Side chain choices for a nanobody against a DUF488 domain-containing protein

An aspartate on one helix of the target, a DUF488 domain-containing protein, stands out because both CDR1 and CDR2 of the starting nanobody reach it. Every structure here, and every gain, loss or lack of change, is a computational estimate rather than a measurement.

Target sequence: MRIKRVYEDPAKADGHRILVDRIWPRGLTKADAAVDEWLKDVGPSTELRRWFGHDPARFGEFARRYRAELDGSDAFARLRAVRDEHRVVTLVYSARDTEHNQAVVLRDLLG

Starting nanobody: QVQLQESGGGLVQAGGSLRLSCAASGNTSSLNLMGWYRQAPGKEREFVAAIMRYGTTSYADSVKGRFTISRDNAKNTVYLQMNSLKPEDTAVYYCASLFTDYWGQGTQVTVSS

Structure prediction before any mutation:
């Protein structure tokens, strides 16, 4: 499973592209994003995003709380199913910090 | 079913260094998010550093630039290199497996002025 910023150019090697942001990325049309699926409900809750504020010092606790949000969710079950249905899956996200975001957590959970 | 064992604590003068180790045993296949926390007498346990399986790290502001977390997945061991130690770093340091909420017994670090 791969991760990539949604603002980078789409590539054939990306395979099945899944957007994991809760809010649609600003400044992108559907055509430009080239996502095969938008799983907005797999994204962290509004409350968790606001608390995290993209602060790298909070990322460990963010990941712990985010895992708890994903446990038992239909959205995470859907993401697991899509992973099993495709040879290559790329999770796409809008965050500027490429190391401290929800897609990093999802890739770590799903391998 | 994970056992975490910390080591490497001790007494050190301000400005000195220590390296903490956390060896994990048991069902280690679930060790994705590992971290270090610390607790000083009379204070709440506070976050120090975390590391994900693939190497992404996170640090509390109070230790950033002085402490380095690392891991050796083949040995199921997590490390905390602590440099430029200050008296306020004095605490019991706990290793944790945060997705499974499993904690070690802690190791004392004491930094004298």
């Amino acid at each position: 499973m791969r991760i990539k910023r949604v603002y980078e150019d789409p590539a054939k090697a990306d395979g099945h592209r899944i957007l994991v942001d809760r809010i649609w990325p600003r400044g992108l049309t559907k055509a430009d994003a080239a996502v095969d699926e938008w799983l907005k409900d797999v994204g962290p809750s509004t409350e968790l995003r606001r608390w995290f504020g993209h602060d790298p010092a909070r990322f460990g606790e963010f990941a712990r709380r985010y895992r708890a949000e994903l446990d038992g969710s239909d959205a995470f079950a859907r993401l697991r199913a899509v992973r099993d249905e495709h040879r290559v899956v790329t999770l796409v996200y809008s965050a500027r910090d490429t190391e401290h975001n929800q897609a990093v957590v999802l890739r770590d959970l799903l391998g | 079913q994970v056992q975490l064992q910390e080591s490497g604590g001790g007494l050190v003068q301000a400005g000195g260094s220590l390296r903490l180790s956390c060896a994990a045993s048991g069902n280690t296949s679930s060790l994705n998010l590992m971290g270090w926390y610390r607790q000083a007498p009379g204070k709440e346990r506070e976050f120090v550093a975390a590391i994900m399986r693939y190497g992404t790290t996170s640090y509390a502001d109070s230790v950033k630039g002085r402490f380095t977390i690392s891991r050796d997945n083949a040995k199921n061991t997590v490390y905390l290199q602590m440099n430029s130690l200050k008296p306020e770093d004095t605490a019991v340091y706990y290793c944790a497996s945060l997705f499974t909420d499993y904690w070690g017994q802690g190791t004392q670090v004491t930094v004298s002025s």

Numbering runs sequentially along each chain, with no antibody scheme, and residues are the nanobody's unless marked as the target's. That aspartate, target D108, meets N32, M52, R53 and Y54. CDR2 also covers target F59, while L33 in CDR1 and L98 and F99 in CDR3 gather around target R64. Each variant is compared with the template, meaning the best design so far.

Y54->G + S58->R, both in CDR2, comes out far behind in the prediction. Y54 rested on target D108, while S58 lay against target F59 and hydrogen bonded to the backbone of target P56 and A57. The variant has no reliable placement. Losing the ring or crowding the backbone could each be responsible.

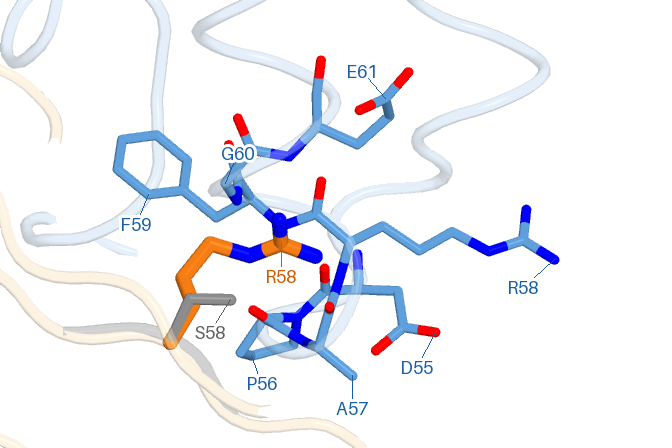
S58->R overlaid on the earlier pose near target P56, A57 and F59, with the old side chain gray, the new one orange and target residues blue. Here and below, any dashes link polar atoms that lie close in one sampled model; a bond that most other predictions lack is treated as absent in the text.

L33->A in CDR1 is predicted to strengthen binding greatly. Leucine sat against target A63 and R64, whereas alanine only grazes target D108. Elsewhere, framework Y37 gains a hydrogen bond to target E61, framework F47 meets target G60, and Y54 reaches target R107. Some contacts go, including a hydrogen bond from N32 to target D108. The smaller side chain probably lets the whole face settle more favorably, and this variant becomes the template.

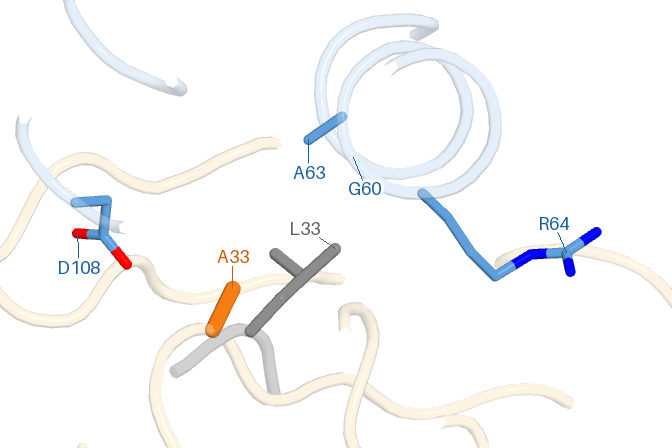
L33->A with target G60, A63, R64 and D108.

Y54->N underperforms in silico. The tyrosine lay across target R107, D108 and G111, with its backbone hydrogen bonded to target D108. Asparagine hardly reaches this patch, and T56 loses contact with target F59. A short amide seems unable to replace the ring's broad surface, so Y54 stays.

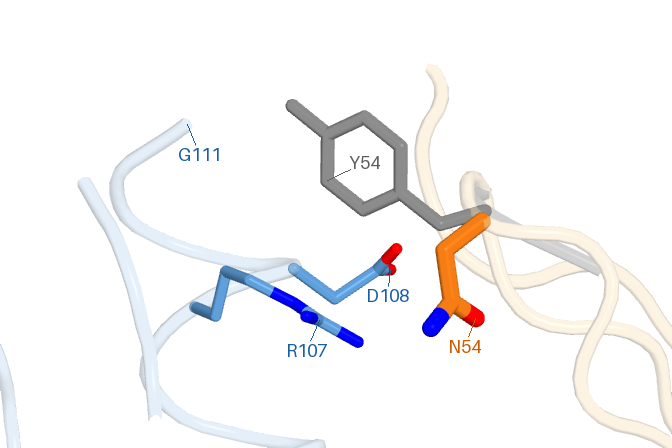
Y54->N with target R107, D108 and G111.

Y59->M in CDR2 leaves predicted binding about the same. Either residue merely brushes target P56 and A57, which may explain the indifference. F47 picks up a contact with target E61, but the replacement is not kept.

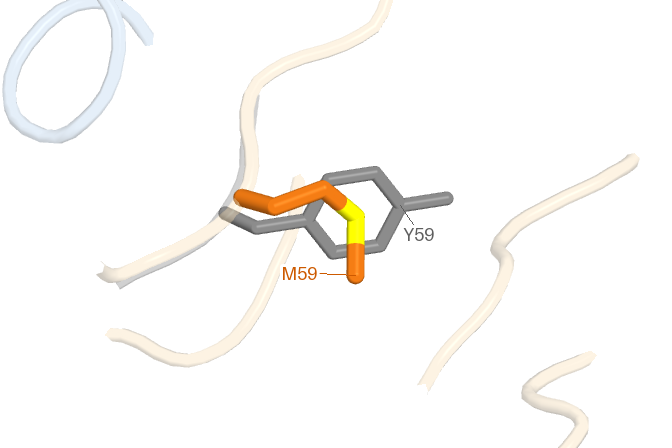
Y59->M, with no target residue close enough to draw.

S58->R + Y59->K is expected to be a much weaker binder. In the template, S58 hydrogen bonds to the backbone of target P56 and G60 and touches target F59, while Y59 is peripheral. No convincing complex emerges. The arginine is the likelier culprit, since it replaces a small residue close against the target, though the lysine may contribute.

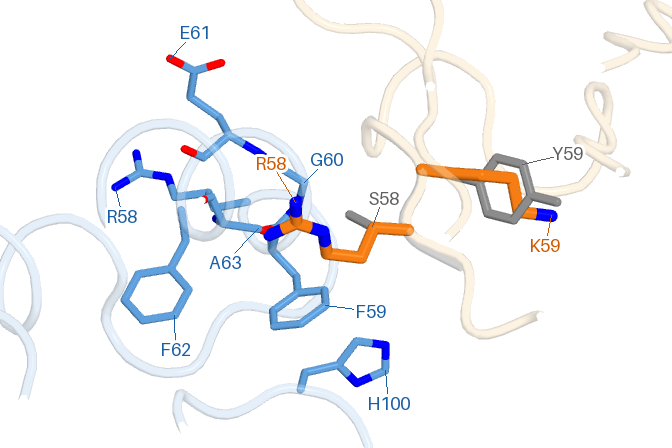
S58->R + Y59->K overlaid on the earlier pose near target F59, G60, E61 and H100.

M52->Y in CDR2 is predicted to weaken binding sharply. Methionine fits against target F59, A63, V105 and D108, a largely nonpolar patch spanning two helical stretches. With tyrosine, the nanobody's position becomes uncertain. A rigid ring tipped with a hydroxyl may be too long or too polar for that space.

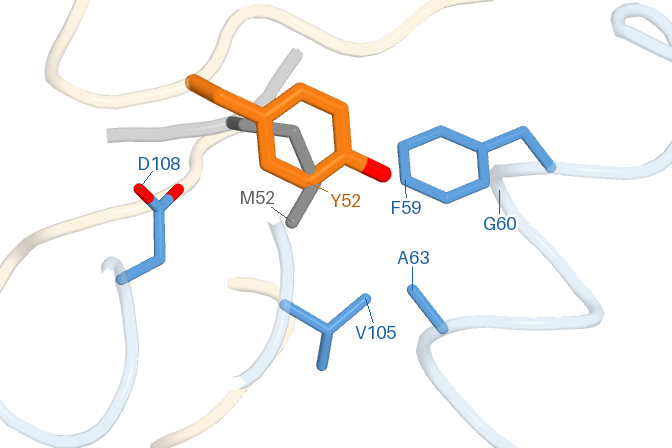
M52->Y with target F59, A63, V105 and D108.

With L98->I in CDR3, the design comes out behind in the prediction. Leucine touches target G60 and R64, but isoleucine keeps only the latter, and the hydrogen bond from Y37 to target E61 disappears. These side chains are the same size, so branching nearer the backbone probably spoils the fit.

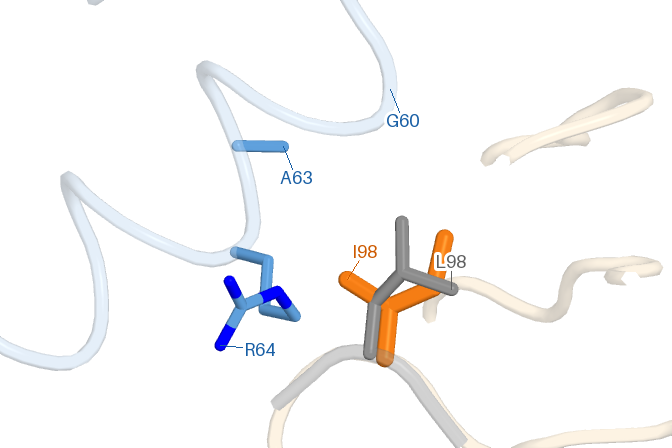
L98->I with target G60, A63 and R64.

S58->R + D101->N underperforms badly in silico. D101 in CDR3 only skimmed target R64, whereas S58 held the target backbone, and the variant cannot be placed with confidence. Every variant carrying R58 has fared this way, which suggests a lack of room, although each also carries a second replacement.

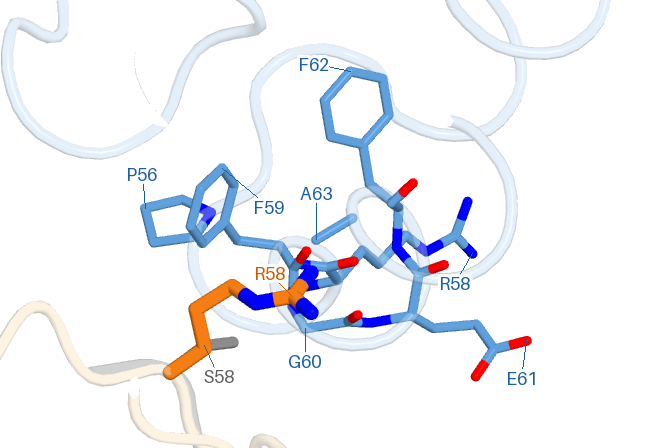
S58->R overlaid on the earlier pose near target P56, F59 and G60.

A50->R in CDR2 is expected to hurt a great deal. Alanine makes only glancing contact with target G60, and arginine leaves no dependable pose. Glycine has no side chain, so its helix can approach closely, probably leaving nowhere for a long charged group to go. Light contact need not mean spare room.

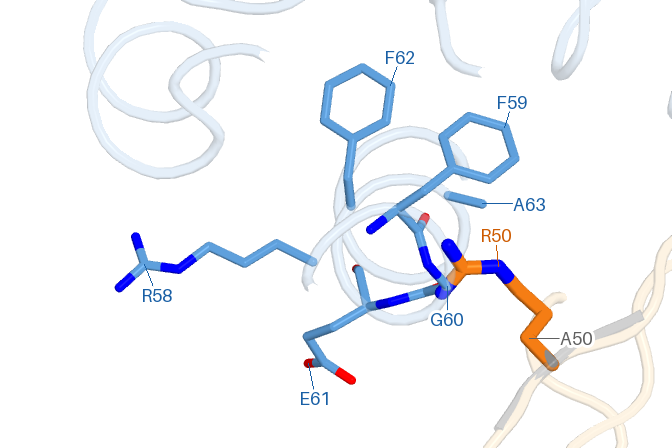
A50->R overlaid on the earlier pose near target F59, G60 and E61.

S58->N falls far behind in the prediction. Asparagine keeps the serine's hydrogen bonds to the backbone of target P56 and G60 and its contact with target F59. However, Y54 loses its backbone hydrogen bond to target D108, and T56 comes off target F59. The extra bulk may displace CDR2, though the contacts only partly explain so large a drop.

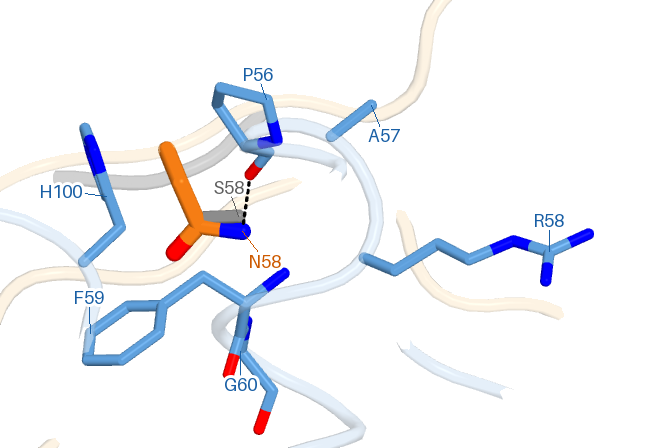
S58->N with target P56, F59 and G60.

L98->F is expected to give a weaker binder. Phenylalanine touches target G60 and R64 just as leucine does, and Y37 and F47 even gain contacts with target E61. The contacts do not explain the loss, and L98 stays.

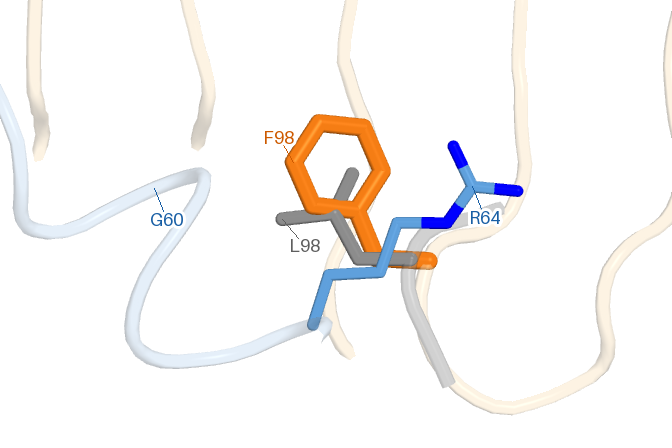
L98->F with target G60 and R64.

A33->L + T56->F is predicted to weaken binding severely. A33 lay lightly against target D108, and T56 in CDR2 rested on target F59 and E99. The variant yields no trustworthy arrangement. Restoring leucine undoes a large earlier gain and might be enough to explain this, so the effect of F56 remains unknown.

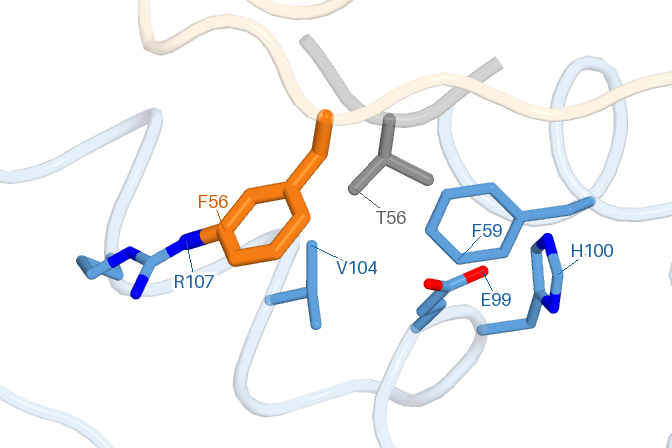
T56->F with target F59, E99, H100 and V104.

M52->F + S58->A outperforms the template in silico. F52 covers target F59, A63 and D108, giving up methionine's contact with target V105. A58 stays against target F59 without the serine's hydrogen bonds. T56 gains a hydrogen bond to target E99 and a contact with target V104, while Y54 releases target D108 and Y37 loses its bond to target E61. Plausibly, a ring without a hydroxyl suits the nonpolar patch, and smallness matters more than hydrogen bonding at position 58. Neither replacement can be credited alone, and both enter the template.

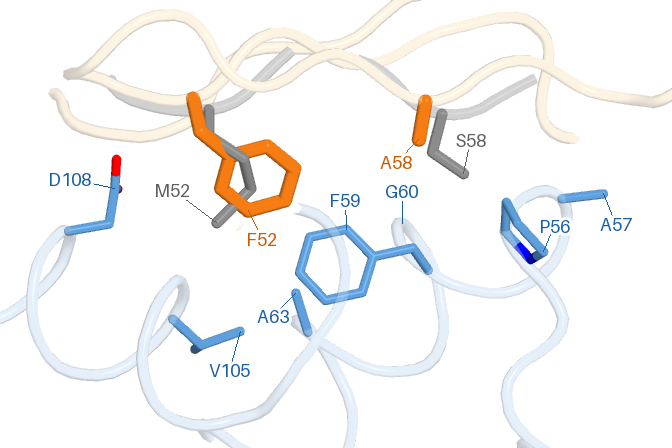
M52->F + S58->A with target P56, F59, A63, V105 and D108.

N32->T in CDR1 comes out about level in the prediction. Asparagine leans on target D108 and hydrogen bonds to its backbone, while threonine bonds to its side chain. This looks like an even trade, and the template keeps N32.

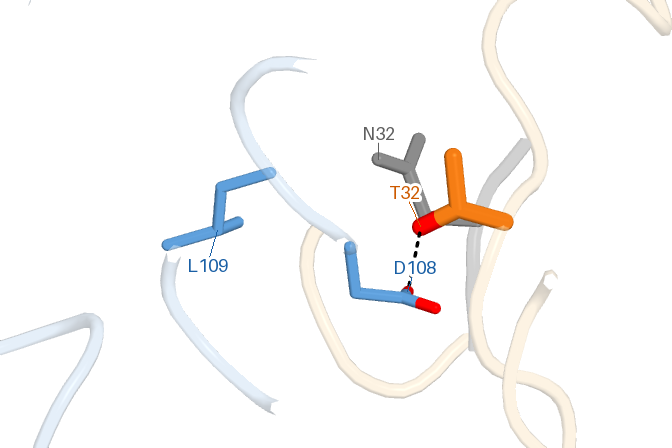
N32->T with target D108 and L109.

F99->Y in CDR3 is expected to help. The ring retains its contacts with target A63, R67, V105, D108 and L109, and the residue now also hydrogen bonds to target D108. A hydroxyl is a good partner for a carboxylate, which apparently outweighs losing the A33 backbone bond to target D108 and the T56 contact with target V104. Y99 is carried forward.

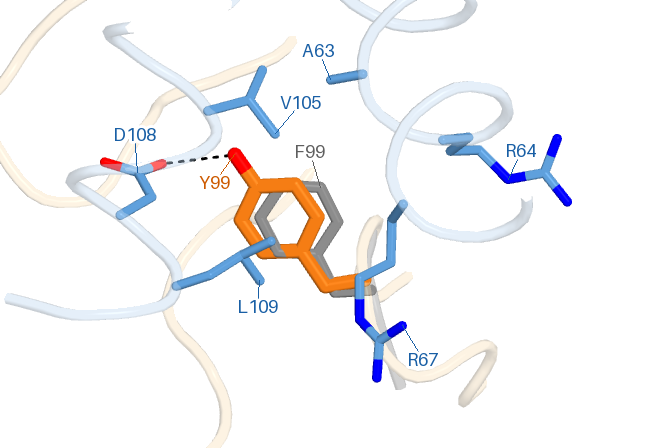
F99->Y with target A63, R67, V105, D108 and L109.

Y99->W underperforms by a wide margin in silico. Tryptophan touches the same target residues and still hydrogen bonds to target D108, and the A33 and T56 contacts just lost return. But R53 loses its packing against target D108 and its hydrogen bond to that residue's backbone, and T56 no longer bonds to target E99. The larger ring may fit only at the expense of CDR2, so tyrosine stays.

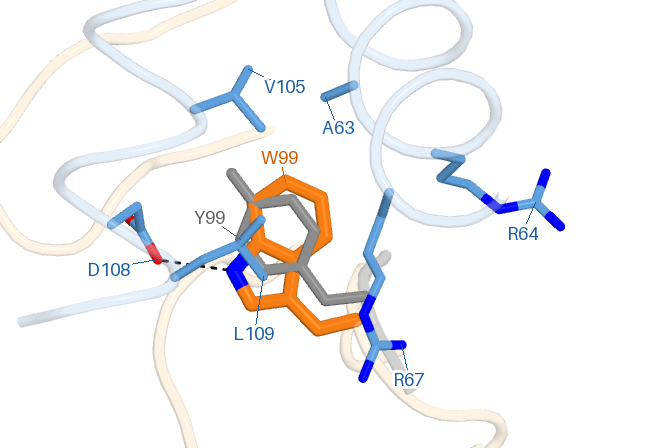
Y99->W with target A63, R67, V105, D108 and L109.

The best design overall carries L33->A + M52->F + S58->A + F99->Y. It is expected to be a much stronger binder than the starting nanobody, and its interface is modelled with confidence.

Final nanobody: QVQLQESGGGLVQAGGSLRLSCAASGNTSSLNAMGWYRQAPGKEREFVAAIFRYGTTAYADSVKGRFTISRDNAKNTVYLQMNSLKPEDTAVYYCASLYTDYWGQGTQVTVSS

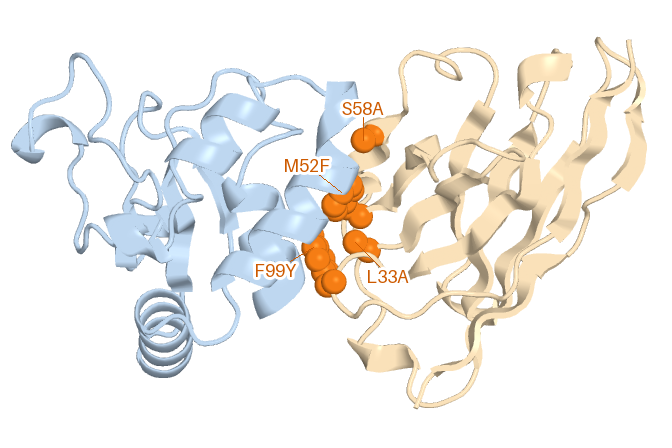
The whole final complex, with the target pale blue, the nanobody pale orange and the side chains that differ from the start as orange spheres.

Against this target, the predictions favor a binder that covers the nonpolar surface around target F59, A63 and V105 while offering hydrogen bonds to target D108. Tyrosine at 99 does both, and phenylalanine at 52, paired with alanine at 58, covers target F59. N32 and R53 hydrogen bond to target D108, the Y54 ring rests on target R107, and T56 and the T57 backbone bond to target E99 and H100, respectively. Leucine is preferred at 98, against target G60 and R64, with D101 forming a salt bridge to that arginine. Threonine at 32 and methionine at 59 are tolerated.

The predictions also favor keeping positions 33, 50 and 58 small. The choices to avoid are leucine at 33, arginine at 50, asparagine and probably arginine at 58, asparagine at 54, isoleucine or phenylalanine at 98, tryptophan at 99, and tyrosine at 52, at least alongside S58.